# Shaping a nanobody against a DUF4258 protein

How does a binder grip a surface that mixes greasy side chains with charged groups and exposed backbone? It has to cover the nonpolar parts without stranding the polar ones. That is the problem posed by this site on a DUF4258 domain-containing protein from Bacillaceae.

Target sequence: MMVLYSLHAKQRMNLRVISETEIKNALEHGRVIKTQEDGCIVVHHNRVRVVFAINQQQVTIVTVMPDKAFEKQVKRLAKKEKLTMKQATKKLKDIA

Starting nanobody: EVQLVESGGGLVQAGGSLRLSCVASGIKVSKSIMAWYRQPPGNERDWVATIYRDLTEYADSVKGRFTVSRDNAKNTLYLQMNSLEPEDTATYYCWDIFNKIWGQGTLVTVSS

In silico complex, binder last:
């Protein structure tokens, strides 16, 4: 059984500093928000939501989303302390 | 460190039943994406079943005869095999997708 990441998921992981470890943690420890009719499952864990599908021998990470409230906090912290978005994200991840 | 240990295999007559166990450490089976596979003698490993939370899927060849379940307190994944047929003869493995870990396997032999 393989874990595949869509191109969209990889791009969002890079842009929002979301690691494969955070994806694994979300699937394992997160709360299931809903199961969509197409078979996709949505989980929420800490600052991330993960949309994925499980087919017989394959797990596909369809997309990842940062929490909007968390993202606003990142922007505010980055401006206040003159940090990059990545630096501010890393700082706030320890609190969340 | 993640470890998976299968047990419960043995010799059984056609039409019989067996319950396989997969004891895990280093992960929680209640939250993991886990699967059962089997490898018939001289053949490739074939997918048998997958479980994630309350979601289960089965290979067509075992639907209605096999049931995957778990005991969260014992951190153990089960495969209940009923109405066994000689073609079910294989070494059975449990699998954890994110850690990419196999157990050592447990041999099931179904005699006619």
């Amino acid at each position: 059984m393989m874990v595949l990441y869509s191109l969209h998921a990889k791009q969002r992981m890079n842009l929002r500093v979301i690691s494969e470890t955070e994806i694994k943690n979300a699937l394992e420890h997160g709360r299931v928000i809903k199961t969509q009719e197409d078979g996709c499952i949505v989980v929420h864990h800490n600052r991330v939501r993960v949309v994925f599908a499980i087919n017989q021998q394959q797990v596909t990470i369809v997309t990842v989303m940062p929490d909007k409230a968390f993202e606003k906090q990142v922007k505010r912290l980055a401006k206040k302390e003159k940090l990059t978005m990545k630096q501010a994200t890393k700082k706030l991840k320890d609190i969340a | 460190e993640v470890q998976l240990v299968e047990s419960g295999g043995g010799l059984v007559q056609a039409g019989g039943s067996l319950r396989l166990s997969c004891v895990a450490s280093g992960i929680k089976v209640s939250k993991s994406i886990m699967a059962w596979y089997r490898q018939p003698p001289g053949n490739e490993r074939d997918w048998v079943a997958t479980i994630y939370r309350d979601l289960t899927e089965y290979a067509d060849s075992v639907k209605g005869r096999f049931t995957v379940s778990r005991d969260n307190a014992k951190n153990t994944l089960y495969l209940q095999m009923n109405s066994l047929e000689p073609e079910d003869t294989a070494t059975y493995y449990c699998w954890d997708i994110f850690n990419k870990i196999w157990g050592q396997g447990t041999l099931v032999t179904v005699s006619s």

Every structure and outcome here is computed, and nothing is measured. Residues are numbered sequentially along each chain, not by an antibody scheme. All changes are in the nanobody, and each mutant is built on and compared with the running best, initially the starting design.

## Arg53 to Val

Q: What does a short, branched side chain do here in CDR2?

A: It underperforms in silico. Arg53 hydrogen-bonds to the backbone of target Leu27 and Gly30. Valine's side chain cannot, which may be why no reliable pose emerges.

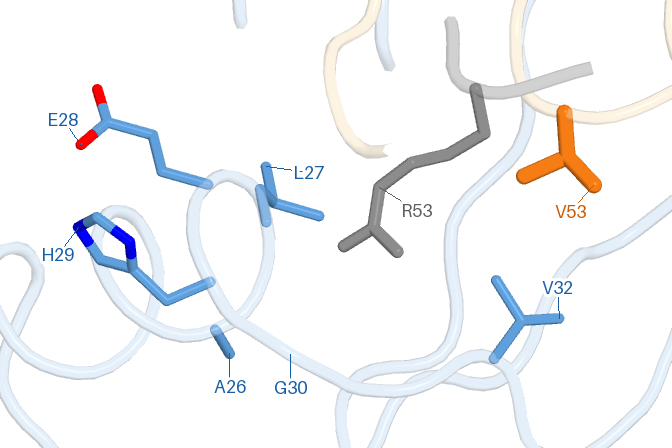
Arg53 to Val near target Leu27 and Gly30, with the old side chain gray, the new orange and target residues blue. In every panel, a dashed line is a polar contact in that particular model; the text counts only contacts that most of the models share.

## Ile97 to Tyr

Q: How does an aromatic ring fare in CDR3?

A: It is predicted to be advantageous and becomes the running best. Like isoleucine, tyrosine lies against target Met1, Val3 and Val59. It gives up target Met2 but reaches target Gln57 and hydrogen-bonds to its backbone, apparently satisfying both sides of this patch's chemistry.

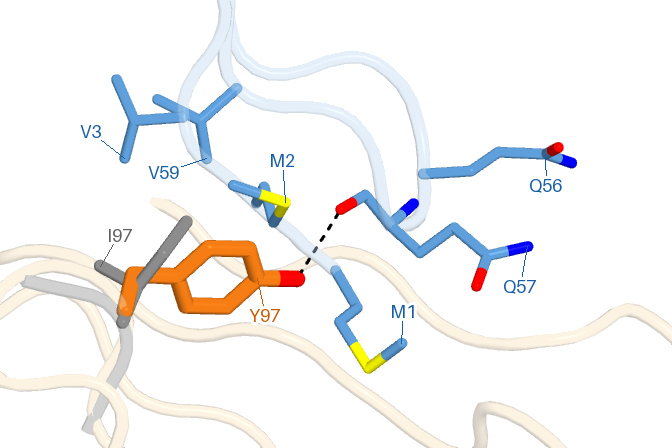
Ile97 to Tyr among target Met1, Val3, Gln57 and Val59.

## Ser32 to Ala, Tyr52 to Phe, Leu55 to Ala

Q: What follows from trimming CDR1 and CDR2?

A: The mutant underperforms badly in silico, with no dependable pose. Ser32 only grazes target Glu28, but Leu55 covers target Ile41, and Tyr52 hydrogen-bonds to target Leu27's backbone. Losing the tyrosine hydroxyl may matter, though it is not tested alone.

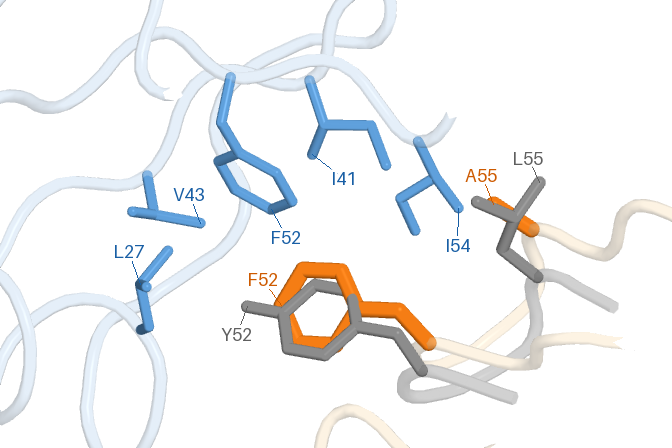
Tyr52 to Phe and Leu55 to Ala near target Leu27, Ile41 and Phe52.

## Ile33 to Thr, Glu57 to Gln, Tyr97 to Asn

Q: What about a neutral polar residue in each loop?

A: Together they are predicted to be very damaging, and the placement becomes uncertain. Ile33 and Tyr97 both cover target Val59, while Glu57 touches target Gln56. Smaller polar groups probably suit the valine poorly.

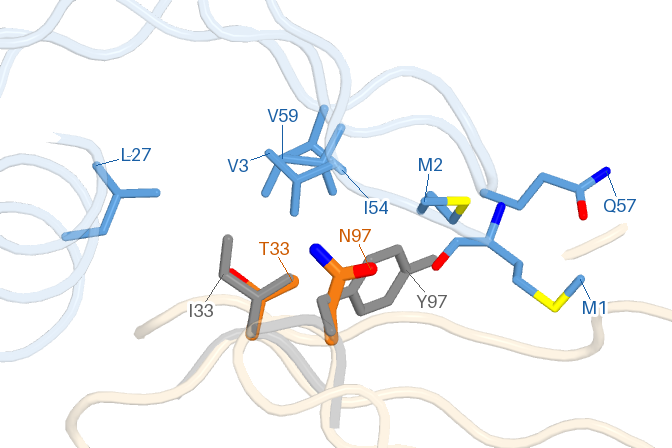
Tyr97 to Asn and Ile33 to Thr, laid onto the earlier pose near target Val3 and Val59.

## Thr50 to Asn, Tyr97 to Asn, Phe98 to Leu

Q: How does this combination across CDR2 and CDR3 compare?

A: It underperforms in silico. Asn50 trades a hydrogen bond to target Gln56's backbone for contact with target Ile54, and Leu98 swaps target Val3 for Glu28. Asn97 keeps only target Val59, a plausible but unisolated cause.

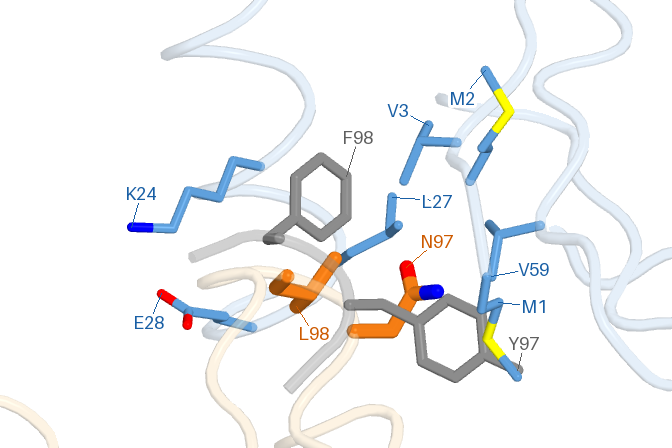
Tyr97 to Asn and Phe98 to Leu near target Val3, Glu28 and Val59.

## Ser32 to Ala, Ile33 to Asp, Tyr52 to Ser

Q: What happens with small residues and an acid in CDR1 and CDR2?

A: The predicted damage is severe, leaving no trustworthy pose. Aspartate replaces a nonpolar partner of target Val59, and serine removes the ring resting on target Leu27, Phe52 and Ile54. Either could be responsible.

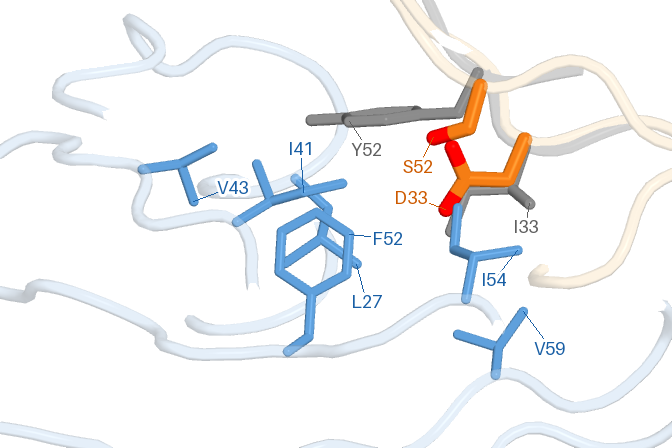
Tyr52 to Ser and Ile33 to Asp, laid onto the earlier pose near target Phe52 and Val59.

## Tyr52 to Ile

Q: How does an aliphatic side chain compare at this CDR2 position?

A: It underperforms sharply in silico and yields no convincing pose. Greasiness alone seems insufficient: isoleucine lacks both tyrosine's broad ring and a hydroxyl for target Leu27's backbone.

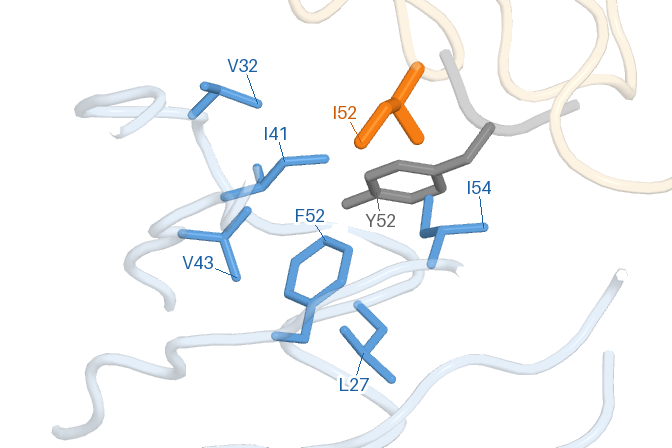
Tyr52 to Ile near target Leu27, Phe52 and Ile54.

## Tyr97 to Met

Q: What does a flexible side chain do in CDR3?

A: Methionine is predicted to be damaging. It still touches target Met1, Gln57 and Val59, but loses target Val3 and the backbone hydrogen bond. Nanobody Trp95 also loses its bond to target Met1.

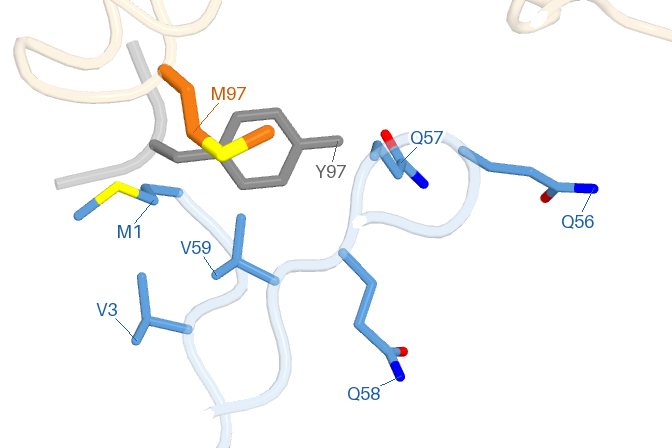
Tyr97 to Met among target Met1, Val3, Gln57 and Val59.

## Phe98 to Leu

Q: What does this CDR3 change do by itself?

A: It outperforms in silico and is carried forward. Leucine keeps target Lys24 and Leu27 and exchanges Val3 for Glu28, perhaps fitting this helix better than a ring does. Nanobody Glu57 also gains a hydrogen bond to target Gln56's backbone.

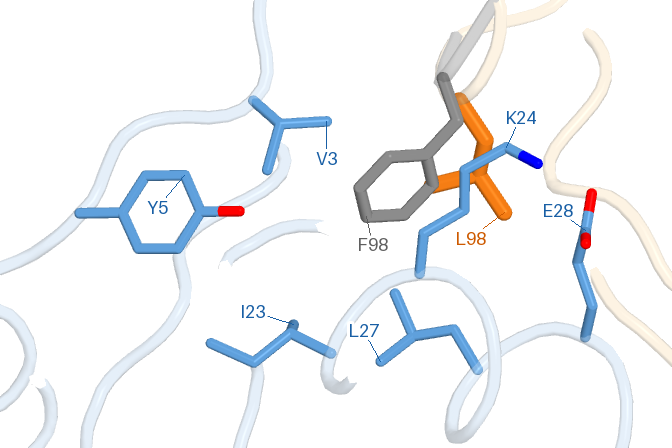
Phe98 to Leu beside target Lys24, Leu27 and Glu28.

## Glu57 to Gly, Tyr97 to Thr, Leu98 to Tyr

Q: What comes of moving CDR3's tyrosine along and putting glycine in CDR2?

A: The mutant is predicted to be heavily damaging, with no credible pose. It strips the side chain touching target Asn55 and Gln56, shrinks the one covering target Val59, and enlarges the one against the helix. Their effects cannot be separated.

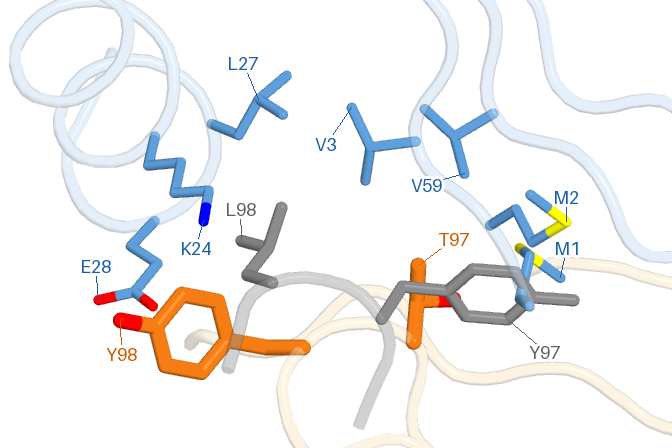
Leu98 to Tyr and Tyr97 to Thr near target Val3, Leu27 and Val59.

## Lys31 to Gln, Ser32 to Phe, Thr50 to Ala

Q: How does reworking CDR1 and shortening a CDR2 residue play out?

A: It underperforms by a wide margin in silico. Gln31 hydrogen-bonds to target Glu28 and Phe32 meets target Leu27 and Val59, but Ala50 has no steady partner. The pose shifts and nanobody Ile33 leaves target Val59, so the new contacts may displace better ones.

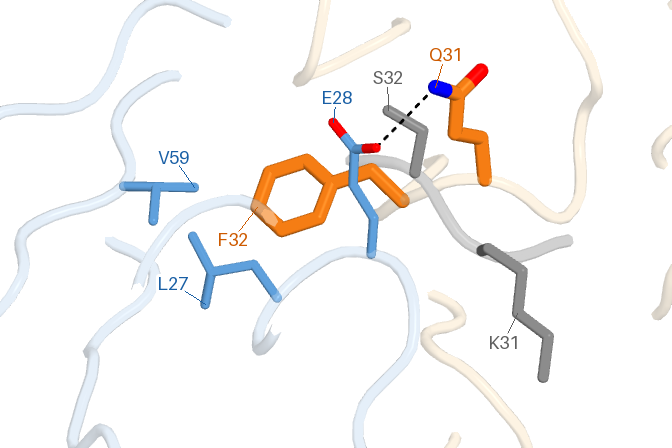
Lys31 to Gln and Ser32 to Phe near target Leu27, Glu28 and Val59.

## Tyr97 to Ser

Q: What does a hydroxyl without the ring achieve?

A: It is predicted to be strongly damaging, and docking is unresolved. Serine is probably too short to span target Val3 and Gln57.

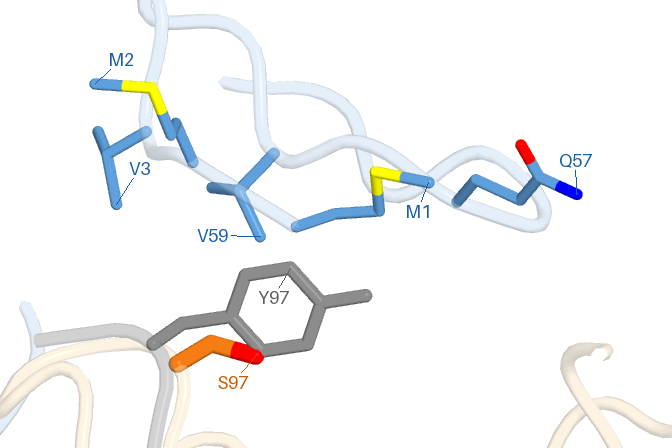
Tyr97 to Ser near target Val3, Gln57 and Val59.

## Tyr97 to Glu

Q: And a longer, charged side chain?

A: Glutamate underperforms greatly in silico, without a reliable pose. Its carboxylate would probably be costly to bury among target Met1, Val3 and Val59.

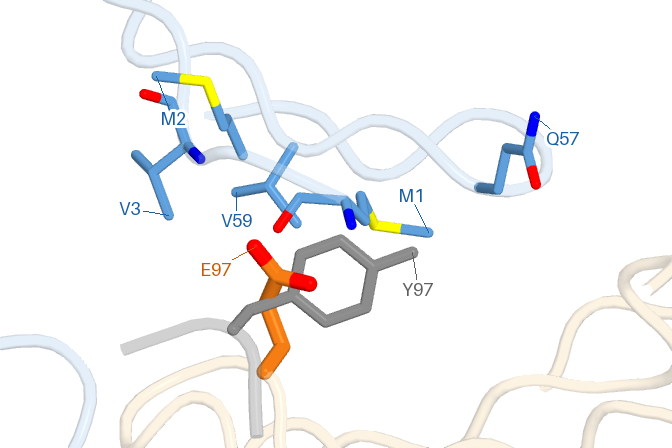
Tyr97 to Glu near target Met1, Val3 and Val59.

## Tyr97 to Leu

Q: What about a branched hydrocarbon?

A: Leucine is predicted to be very damaging. It retains target Met1, Val3 and Val59 but loses Gln57, while nanobody Asp96 approaches the like-charged target Glu28. The contacts do not fully explain so large a drop.

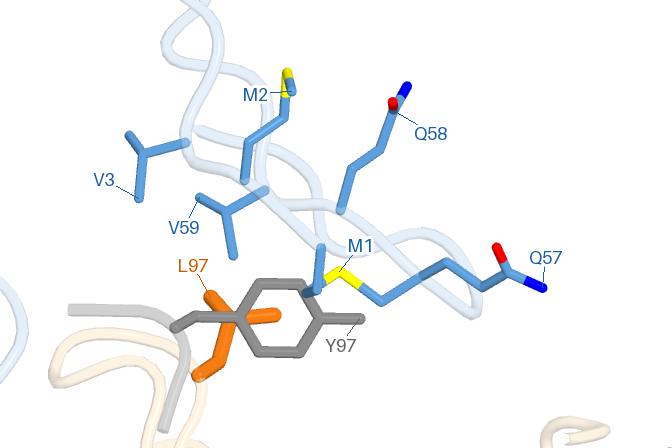
Tyr97 to Leu among target Met1, Val3, Gln57 and Val59.

## Lys31 to Arg

Q: What does exchanging bases in CDR1 do?

A: It is predicted to be tolerated, and the running best keeps lysine. Lysine simply rests on target Glu28, whereas arginine hydrogen-bonds to the backbone of target Glu28, His29 and Gly30, for no clear gain.

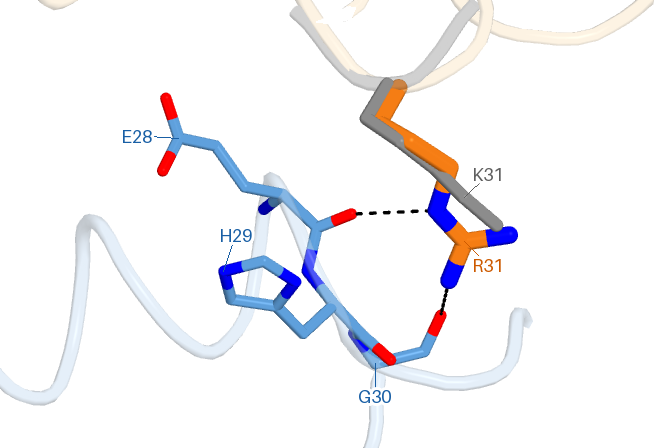
Lys31 to Arg beside target Glu28, His29 and Gly30.

## Ile33 to Leu, Leu55 to Lys, Asn99 to Arg

Q: How do an isomer swap and two positive charges fare across the loops?

A: The mutant outperforms in silico and becomes the running best. Leu33 keeps target Val59 but releases Ile54, and Lys55 settles against target Ile41, which leucine now only brushes. Arg99 turns a glancing contact into a salt bridge with target Glu28, perhaps offsetting nearby nanobody Asp96. No single change can take the credit.

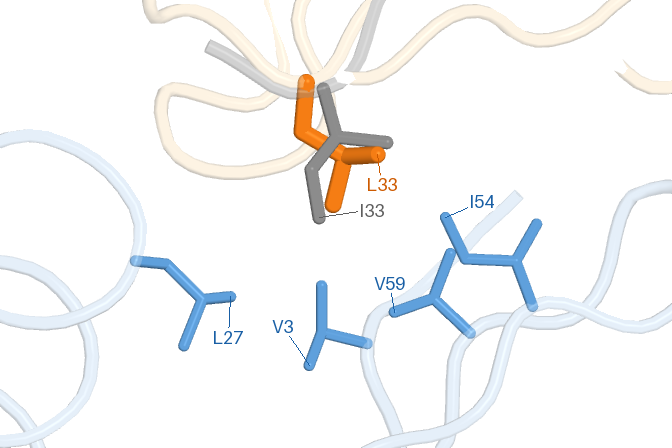
Ile33 to Leu near target Ile54 and Val59.

## Glu57 to Gln

Q: What does neutralizing this CDR2 acid do?

A: It is tolerated in silico, about level with the running best, and is not kept. Glutamate touches target Gln56, while glutamine hydrogen-bonds to the backbone of target Ile54 and Gln56. Nanobody Tyr37 loses its bond to target Gln57, possibly cancelling the benefit.

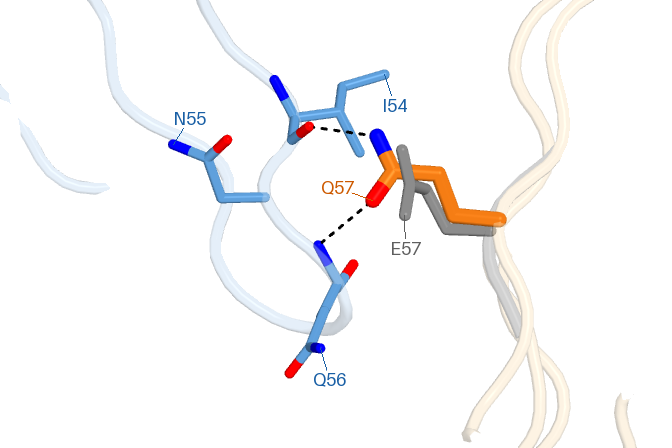
Glu57 to Gln beside target Ile54, Asn55 and Gln56.

## Tyr52 to Asp

Q: How does a small acid fare here in CDR2?

A: It is predicted to be severely damaging, with no believable pose. Tyrosine covers target Leu27, Ile41, Phe52 and Ile54, a nonpolar cluster that likely repays little of the cost of burying a charge.

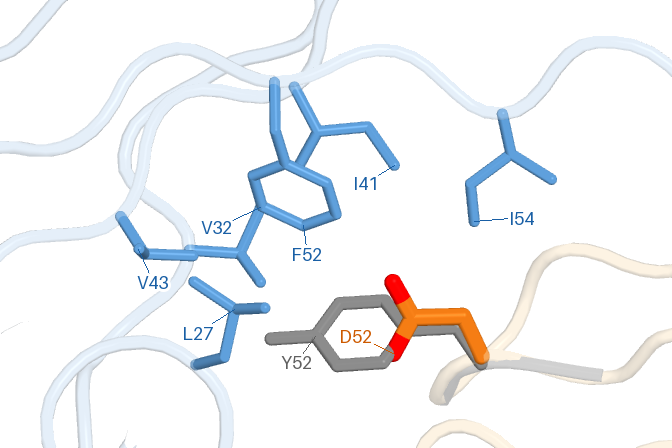
Tyr52 to Asp, laid onto the earlier pose near target Leu27, Ile41, Phe52 and Ile54.

## Leu33 to Asn, Arg53 to Lys, Leu98 to Ala

Q: What happens when two leucines and an arginine are replaced?

A: The mutant underperforms drastically in silico, and its placement is uncertain. The changes reduce nonpolar cover for target Val59 and Leu27 and replace the arginine bonded to the backbone of target Leu27, Glu28 and Gly30. Any could contribute.

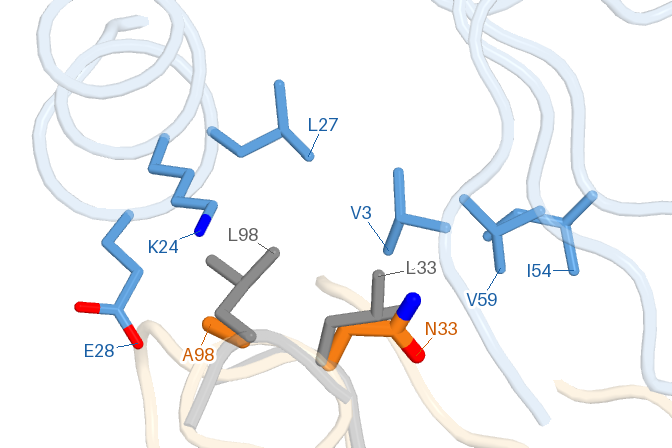
Leu98 to Ala and Leu33 to Asn, laid onto the earlier pose near target Leu27 and Val59.

## What this target wants

The overall best carries Ile33 to Leu, Leu55 to Lys, Ile97 to Tyr, Phe98 to Leu and Asn99 to Arg. It far outperforms the start in silico, though its predicted interface is only moderately confident.

Final nanobody: EVQLVESGGGLVQAGGSLRLSCVASGIKVSKSLMAWYRQPPGNERDWVATIYRDKTEYADSVKGRFTVSRDNAKNTLYLQMNSLEPEDTATYYCWDYLRKIWGQGTLVTVSS

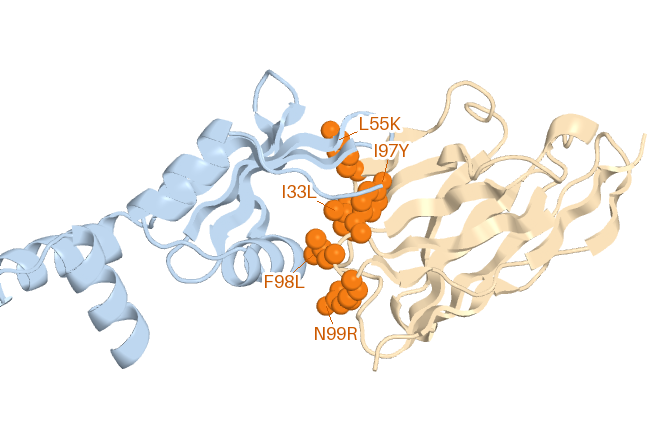
The final complex, target pale blue and nanobody pale orange, with changed side chains as orange spheres.

The predictions favor two nanobody tyrosines that each combine nonpolar packing with a backbone hydrogen bond: Tyr52 on the cluster around target Leu27 and Phe52, and Tyr97 between target Met1, Val3, Val59 and Gln57. They also favor nanobody Arg53 for the backbone around target Gly30, and leucine over phenylalanine at nanobody position 98.

With less direct support, they favor an aliphatic residue at nanobody position 33 and a positive charge at 99, facing target Glu28. Positions 31 and 57 accept conservative changes. What they disfavor most consistently is replacing either tyrosine, whether with a small, acidic or merely greasy side chain.